A surface that mixes carboxylates with exposed hydrocarbon sets a binder two chemical tasks: to cover the nonpolar side chains, and to compensate any charged groups it strips of water. The site considered here, on UMP kinase from Campylobacterota, is such a surface, built from helices, strands and acidic loops. The binder is an antibody Fv. All structures and binding effects described here are computed predictions, not measurements.

Target: MGSDLIIKATKVDGIYDKDPNKFKDAKKLDTLSYNDALIGDIEVMDDTAISLAKDNKLPIVVCNMFKKGNLLQVIKHQQGVFSMVK

Starting antibody: VH: QVQLVQSGAEVRKPGASVTVSCKTSGYTFTKRRIVWVRQAPGQGLEWMGVILPEAGETYFAQKFKGRVTLTRDTSTSTVFMELSSLRSDDTAIYYCARDFAIGSDFDEEDNGDFWGQGTLVTVSS VL: DIVMTQSPLSLPVTPGEAASISCRSSQSLDGSPIPGLIDWYLQKPGQSPQLLIYLVSNRATGVPHRFSGSGSGTEFTLKISRVEAEDVGVYYCMQRSNTITFGQGTKVEIK

The two are predicted to dock like this:
């Protein structure tokens, strides 16, 4: 049926270089590799969970649960606002 | 306050091994990665590898694979770097560091890079 | 591995003047994120390195506004708008796109 995904729900729209609630020029990082997160020290979730996702080739989606309709758009349509680790 | 305190200077002969310790304090040890960087006399910085302390997973620069081992002891919040088959060009200052974090959670107040004081390892015959 | 090449390697400066250090990567760093996964560090004499700029242009906490970073693709620049005596030391760029490598360093000193 559909592909399996790991979803990390956050209060912001994805992974950013700095806090987008404090800085209007914060930039969203749309796609990262697993190694960017593991080796490059970009905090997505617990390192063990990232390593397991990498080993099982499960994409990680980071999205804002508190944005109306966004989670549904991501899950059902692979649209909406999010960052991806793969 | 985050601190990384390294073990003292070491002298070794070629072919030997050396272990440098890095004791951390002031944060939750298992939540942040520890990197190792070295600097030969008069030279630049060289990234060696990283340990993810929760499960002890490690990654190394290609140059050091097979010679460097990173381990940790979570009960003492300490990381250990062992370099084997030492050569004279391994003479350097070795640093441990906890790098700052970028990400999706911005509630942390102690985000910044923190470095140990460095450990001189001298390899001479 | 991605090679990072800094220029100049030695930069004598007069206090109050601007300074500029460039860092060129052997491969484009324009993947995701854009413009790249590159940081700048300062190692003052006798000290451990310290972070100045992360992800091209973001100042680390406590870093004065006279430091700025820019660039994309293969070309990245650190600028100091008005050099102060405390700014002496060796400046390193570092890329962390999938792997980690440092540039060879730029020694900034007062002339």
């Amino acid at each position: 049926m559909g592909s399996d995904l790991i979803i990390k729900a956050t209060k912001v729209d994805g992974i950013y270089d700095k806090d987008p609630n404090k800085f209007k020029d914060a930039k969203k990082l749309d796609t990262l590799s697993y190694n960017d997160a593991l080796i490059g020290d970009i905090e997505v979730m617990d390192d063990t969970a990232i390593s397991l996702a990498k080993d099982n080739k499960l994409p990680i989606v980071v999205c804002n649960m508190f944005k109306k309709g966004n989670l549904l758009q991501v899950i059902k349509h692979q649209q909406g606002v999010f960052s991806m680790v793969k | 306050q985050v601190q990384l305190v390294q073990s003292g200077a070491e002298v070794r002969k070629p072919g030997a091994s050396v272990t440098v310790s890095c004791k951390t304090s002031g944060y939750t040890f298992t939540k942040r990665r520890i990197v190792w960087v070295r600097q030969a006399p008069g030279q630049g910085l060289e990234w060696m590898g990283v340990i993810l302390p929760e499960a002890g997973e490690t990654y190394f620069a290609q140059k050091f694979k097979g010679r460097v081992t990173l381990t940790r002891d979570t009960s003492t919040s300490t990381v250990f770097m062992e370099l084997s088959s030492l050569r004279s060009d391994d003479t350097a200052i070795y640093y441990c560091a906890r790098d700052f974090a970028i990400g999706s959670d911005f509630d942390e107040e102690d985000n910044g890079d923190f470095w140990g004081q460095g450990t001189l390892v001298t390899v001479s015959s | 591995d991605i090679v990072m090449t800094q220029s100049p390697l030695s930069l004598p400066v007069t206090p109050g003047e601007a300074a500029s250090i460039s860092c060129r990567s052997s491969q484009s760093l324009d993947g995701s994120p854009i413009p790249g996964l590159i940081d700048w560090y300062l190692q003052k004499p006798g000290q451990s390195p310290q972070l100045l700029i992360y992800l091209v242009s973001n100042r680390a906490t406590g870093v004065p506004h006279r430091f700025s970073g820019s660039g994309s693709g293969t070309e990245f620049t650190l600028k100091i708008s008005r050099v102060e005596a405390e700014d002496v030391g060796v400046y390193y760029c570092m890329q962390r796109s999938n792997t980690i490598t440092f540039g060879q360093g730029t020694k900034v000193e007062i002339k």

Residues marked HC or LC belong to the antibody's heavy or light chain, each numbered sequentially; unmarked residues are the target's. The starting antibody is the first working design, and each new design is made from, and compared with, the working design of the moment.

In the mutant LC Asn98Tyr, predicted binding is diminished. In CDR-L3, the asparagine hydrogen-bonds to Ser33 and, through a backbone bond, to Asp36. With tyrosine the complex has no reliable modelled arrangement. The large ring may be hard to fit at this polar spot, and the mutation is dropped.

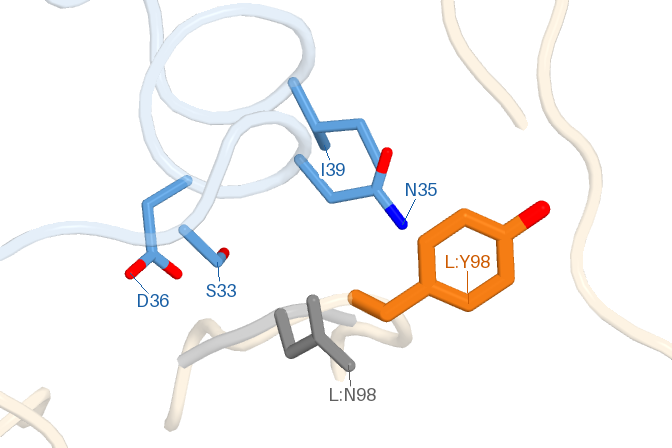
LC Asn98Tyr near Ser33, Asn35, Asp36 and Ile39, with the old side chain gray, the new one orange and target residues blue. In every panel, a dashed line is a polar contact in that particular model; the text goes by what most predictions agree on, which may be fewer bonds.

The binder is altered by HC Tyr59Thr, and its predicted grip is thereby loosened. The CDR-H2 tyrosine lies against Leu38 and Ile39, a hydrophobic pair on a target helix. Threonine is probably too short to cover them, though the variant cannot be placed with confidence. The tyrosine stays.

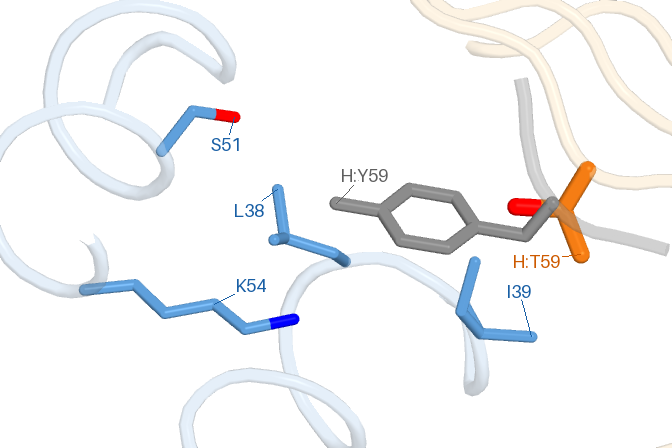
HC Tyr59Thr beside Leu38, Ile39, Ser51 and Lys54.

Binding after HC Arg33Glu is predicted to be much weaker. This CDR-H1 arginine forms salt bridges with Asp41 and Asp47, hydrogen-bonds to the backbone of Ala37 and Leu38, and rests against Leu38 and Asp41. Glutamate cannot donate those bonds and would presumably repel both aspartates. No dependable binding geometry emerges, and the arginine is kept.

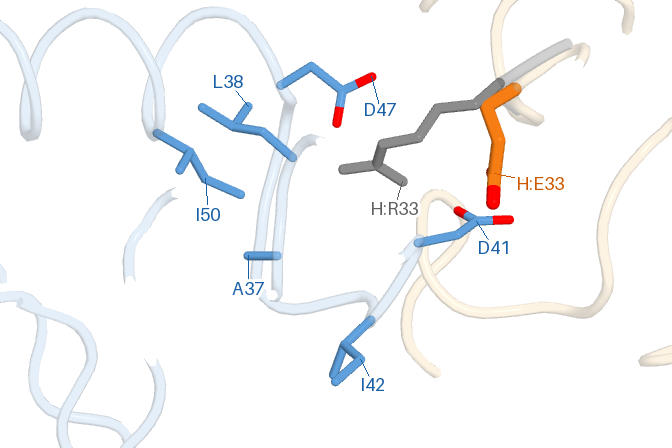
HC Arg33Glu, laid onto the earlier design's pose, among Ala37, Leu38, Asp41, Ile42, Asp47 and Ile50.

Think of LC Asn98His as a roughly neutral mutation for predicted binding. Histidine makes no lasting contact, so the bonds to Ser33 and Asp36 go, and LC Arg96 and LC Ile100 let go of Gly40 and Ile39. Meanwhile HC Arg32 gains a salt bridge with Asp41, and HC Arg33 a backbone hydrogen bond to it. These changes may offset each other; the asparagine's bonds seem dispensable. The working design is unchanged.

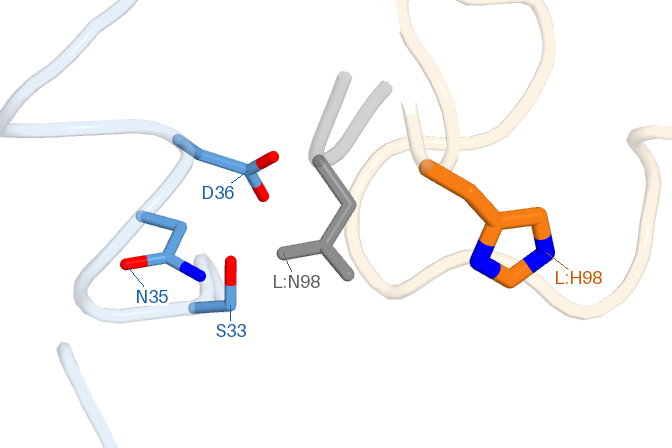
LC Asn98His near Ser33, Asn35 and Asp36.

Assessed next is HC Ser104Thr + HC Asp105Ser, which is predicted to perform like the working design. At HC 104, in CDR-H3, serine touches only Thr10, whereas threonine also reaches Ile15 and makes a main-chain hydrogen bond with Glu43. At HC 105, a salt bridge to Lys8 gives way to a glancing contact with Glu43. Added packing plausibly balances the lost ion pair, and neither mutation is retained.

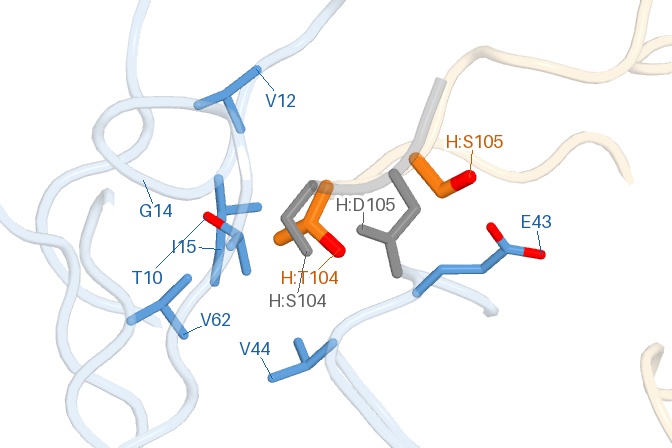
HC Ser104Thr + HC Asp105Ser, with Thr10, Ile15, Glu43 and Val44 among the residues drawn.

Set against the working design, HC Tyr59Trp + HC Gly103Arg is weaker in predicted binding. Tryptophan puts a wider ring by Leu38 and Ile39, while arginine adds bulk where the CDR-H3 glycine pairs its backbone with that of Tyr16. Either could crowd the interface, but the modelled complex is too uncertain to show which, and both are discarded.

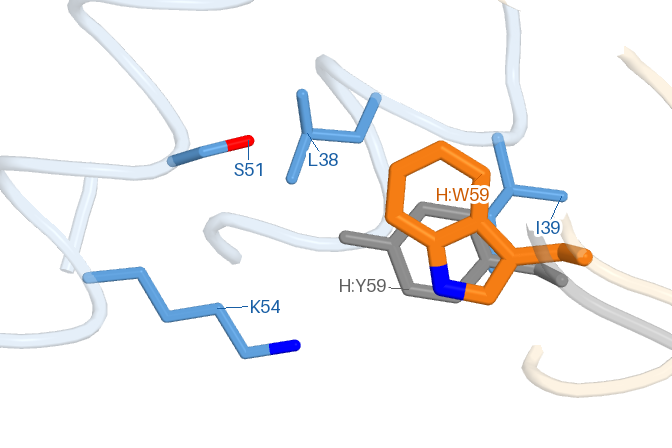
HC Tyr59Trp beside Leu38, Ile39, Ser51 and Lys54.

In the mutant HC Tyr59Ala + LC Ser32Val, predicted binding is greatly diminished. Alanine removes the ring that covers Leu38 and Ile39, whereas the CDR-L1 serine only grazes Leu29, Asp30 and Thr31. The missing ring is the likelier cause, but the mutations are not separated and the variant has no trustworthy pose. Neither is kept.

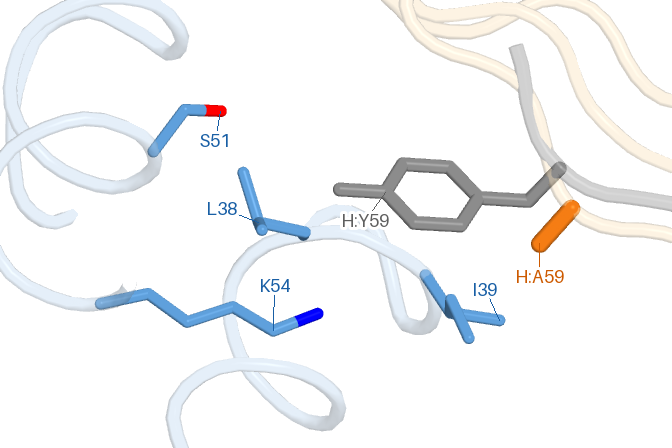
HC Tyr59Ala beside Leu38, Ile39, Ser51 and Lys54.

The binder is altered by HC Arg33Leu + HC Gly103Arg, which loosens its predicted grip. Leucine might still pack against Leu38, but it offers no charge to Asp41 and Asp47 and no side-chain hydrogen bonds. The glycine facing Tyr16 is also replaced, so the loss cannot be assigned to one position. The placement is again uncertain, and the working design stands.

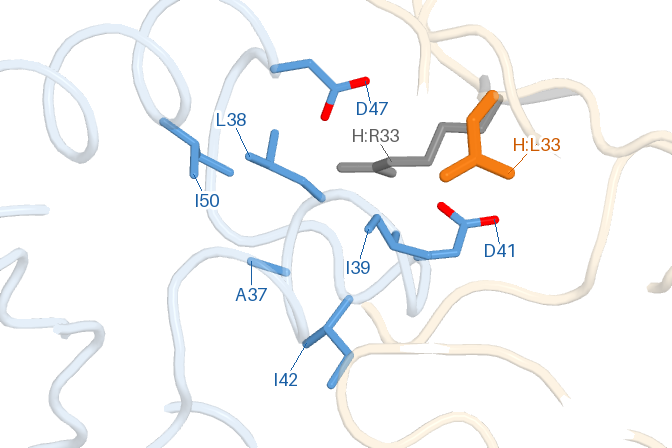
HC Arg33Leu among Ala37, Leu38, Asp41, Asp47 and their neighbours.

Binding after HC Ser104Asp + LC Asn98Tyr is expected to be weaker. Aspartate brings a charge to the serine's place against Thr10, near the acidic Glu43, and tyrosine again replaces the amide that bonds to Ser33. The complex is poorly defined. Since the tyrosine is unfavorable alone, this says little about the aspartate, and both are dropped.

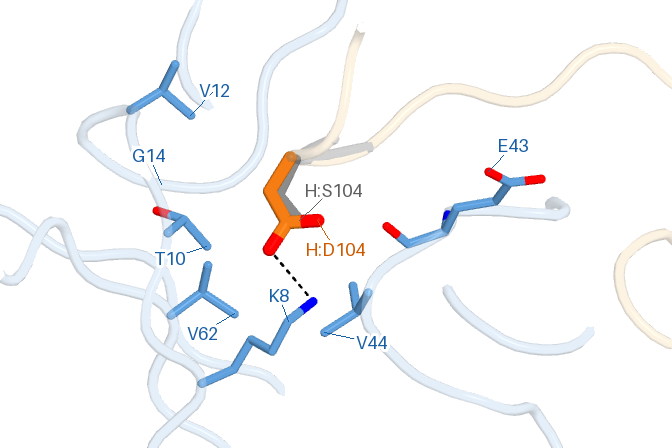
HC Ser104Asp, with Lys8, Thr10, Glu43 and Val44 among the residues drawn.

Think of HC Tyr59Leu as a large downgrade to predicted binding. Leucine would seem a natural partner for Leu38 and Ile39, yet it yields no convincing pose. With threonine also unfavorable, the inference is that this position needs something like the reach and flat face of tyrosine, which stays. The contacts do not explain why leucine fares worse than threonine.

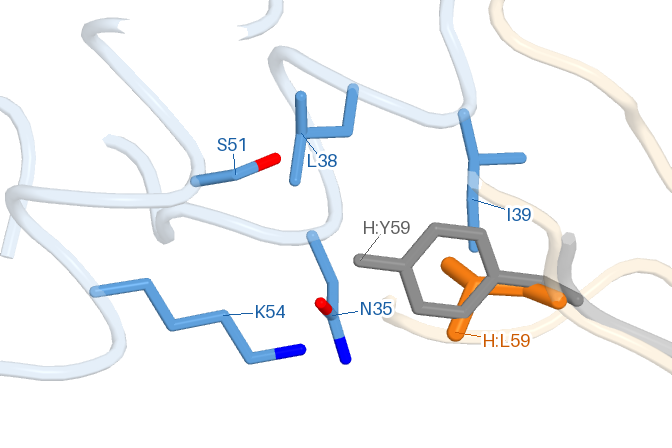
HC Tyr59Leu near Asn35, Leu38, Ile39, Ser51 and Lys54.

Assessed next is HC Ser104Ile + LC Ser32Pro, which is predicted to outperform the working design. Where serine meets only Thr10, isoleucine packs against Lys8, Thr10, Ile15 and Val44 and forms a main-chain hydrogen bond with Glu43. The new proline merely brushes Asp30, but its neighbour LC Pro33 now leans on that residue. HC Asp105 loses its salt bridge to Lys8. Fuller burial of nonpolar surface probably outweighs that loss, although a stiffer CDR-L1 may contribute. The pair becomes part of the working design.

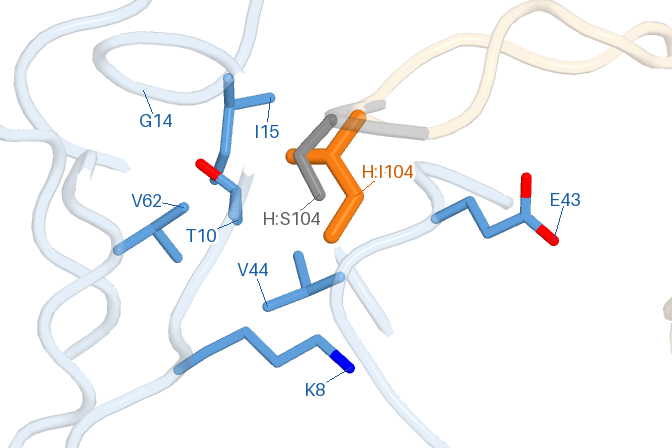
HC Ser104Ile among Lys8, Thr10, Ile15, Glu43, Val44 and nearby residues.

Set against this new working design, HC Ala101Arg + HC Ile102Val is stronger in predicted binding. The CDR-H3 alanine scarcely reaches Glu43; arginine lies along both Asp41 and Glu43 and forms a salt bridge with Asp41. Valine preserves the isoleucine's packing on Asp17 and Ile42 and its backbone bond with Glu43. HC Ile104 and HC Asp105 also gain contacts with Glu43. A cation beside this acidic loop is the natural explanation, though the arginine is not tested alone. Both mutations are carried forward.

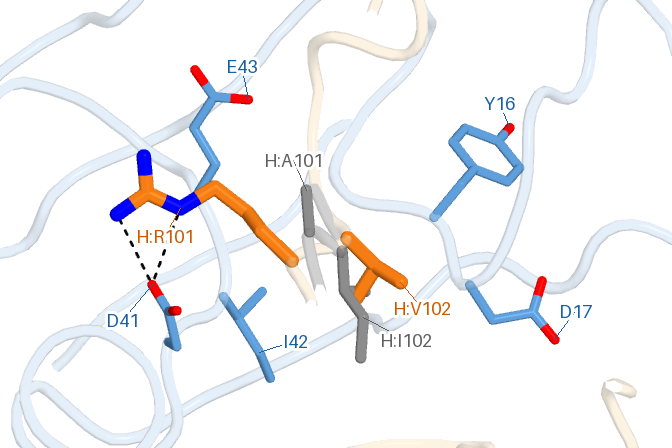
HC Ala101Arg + HC Ile102Val beside Tyr16, Asp17, Asp41, Ile42 and Glu43.

In the mutant LC Gly31Val, predicted binding is essentially preserved. Glycine has no steady partner, while valine touches Leu29. Along CDR-L1, LC Pro32 gains a backbone bond with Asp30, LC Pro33 meets Lys28 and LC Ile34 meets Asp17, but LC Pro35 leaves Lys27 and Leu29. The loop appears to trade one set of contacts for another, and the glycine remains.

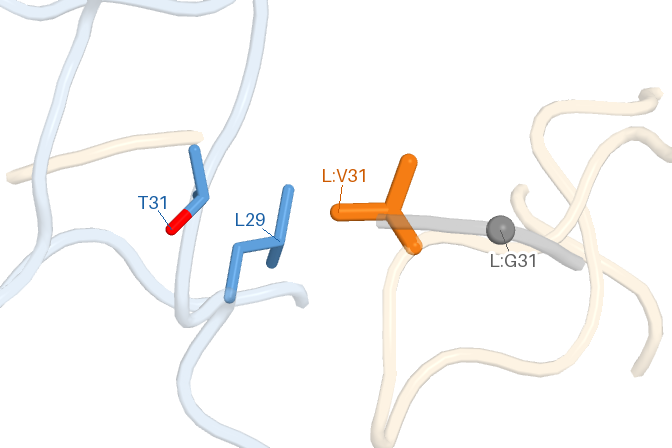
LC Gly31Val near Leu29 and Thr31, with the old binder laid onto the new pose.

The binder is altered by HC Arg101Lys + LC Asn98Leu, and its predicted grip is thereby sharply loosened. Lysine keeps the charge and still touches Glu43, but loses the packing and salt bridge with Asp41. Leucine makes no stable contact in place of the asparagine's bonds to Ser33, Asn35 and Asp36, and LC Pro35 slips off Lys27. The earlier tolerance of histidine at LC 98 hints that losing the broad guanidinium group matters, but a nonpolar leucine among polar residues may also be costly. Both are rejected.

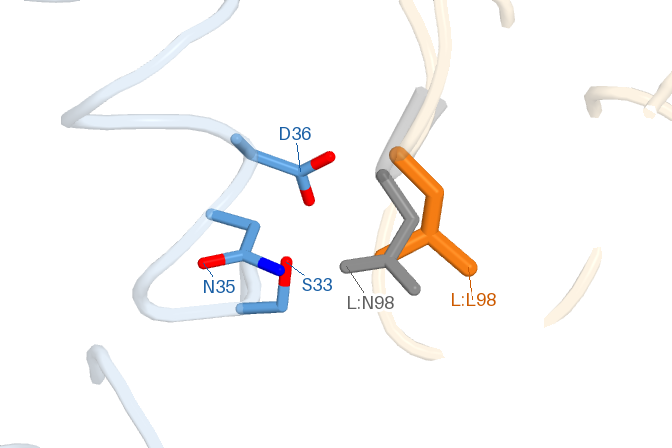
LC Asn98Leu near Ser33, Asn35 and Asp36.

Binding after LC Ile38Val is predicted to be stronger. Neither side chain at this CDR-L1 position makes steady contact with the target. The adjacent LC Leu37 now packs against Ile42, which HC Val102 releases; LC Asn98 loses its bond to Ser33; and HC Asp99 and HC Glu108 approach the like charges of Asp41 and Glu43. These mixed changes do not account for the gain, which may come indirectly from how the loops settle. The mutation is kept.

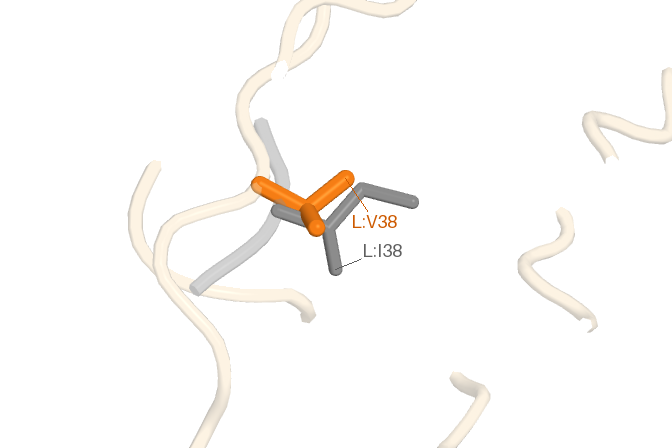
LC Ile38Val, with no target residue close enough to be drawn.

The best design overall thus carries HC Ala101Arg + HC Ile102Val + HC Ser104Ile + LC Ser32Pro + LC Ile38Val. It is predicted to bind far better than the starting antibody, and its interface is modelled with confidence.

Final antibody: VH: QVQLVQSGAEVRKPGASVTVSCKTSGYTFTKRRIVWVRQAPGQGLEWMGVILPEAGETYFAQKFKGRVTLTRDTSTSTVFMELSSLRSDDTAIYYCARDFRVGIDFDEEDNGDFWGQGTLVTVSS VL: DIVMTQSPLSLPVTPGEAASISCRSSQSLDGPPIPGLVDWYLQKPGQSPQLLIYLVSNRATGVPHRFSGSGSGTEFTLKISRVEAEDVGVYYCMQRSNTITFGQGTKVEIK

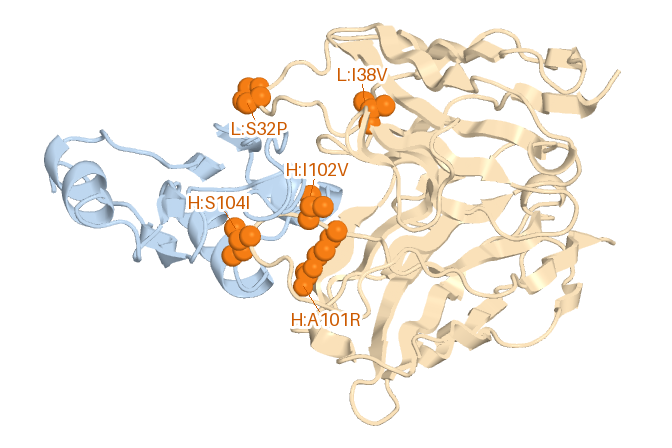
The final complex, with the target pale blue, the binder pale orange and the side chains that differ from the start as orange spheres.

The predictions favor arginines facing this target's acidic residues: HC Arg33 between Asp41 and Asp47, and HC Arg101 along Asp41 and Glu43, its salt bridge passing to Glu43 in the final model. They favor tyrosine at HC 59 over Leu38 and Ile39, and a branched hydrophobic side chain at HC 104 against Thr10, Ile15 and Val44. Between the CDR-H3 positions, HC Val102 and HC Gly103 hold backbone bonds to Glu43 and Tyr16. In the light chain, the preference is for a modest polar residue at LC 98 and valine at LC 38, with proline at LC 32 supported only as part of a pair.

They argue against an acid at HC 33, threonine or leucine at HC 59, and tyrosine at LC 98. Leucine at HC 33 or LC 98, tryptophan or alanine at HC 59, lysine at HC 101 and arginine at HC 103 are also suspect, though each is seen only alongside another mutation.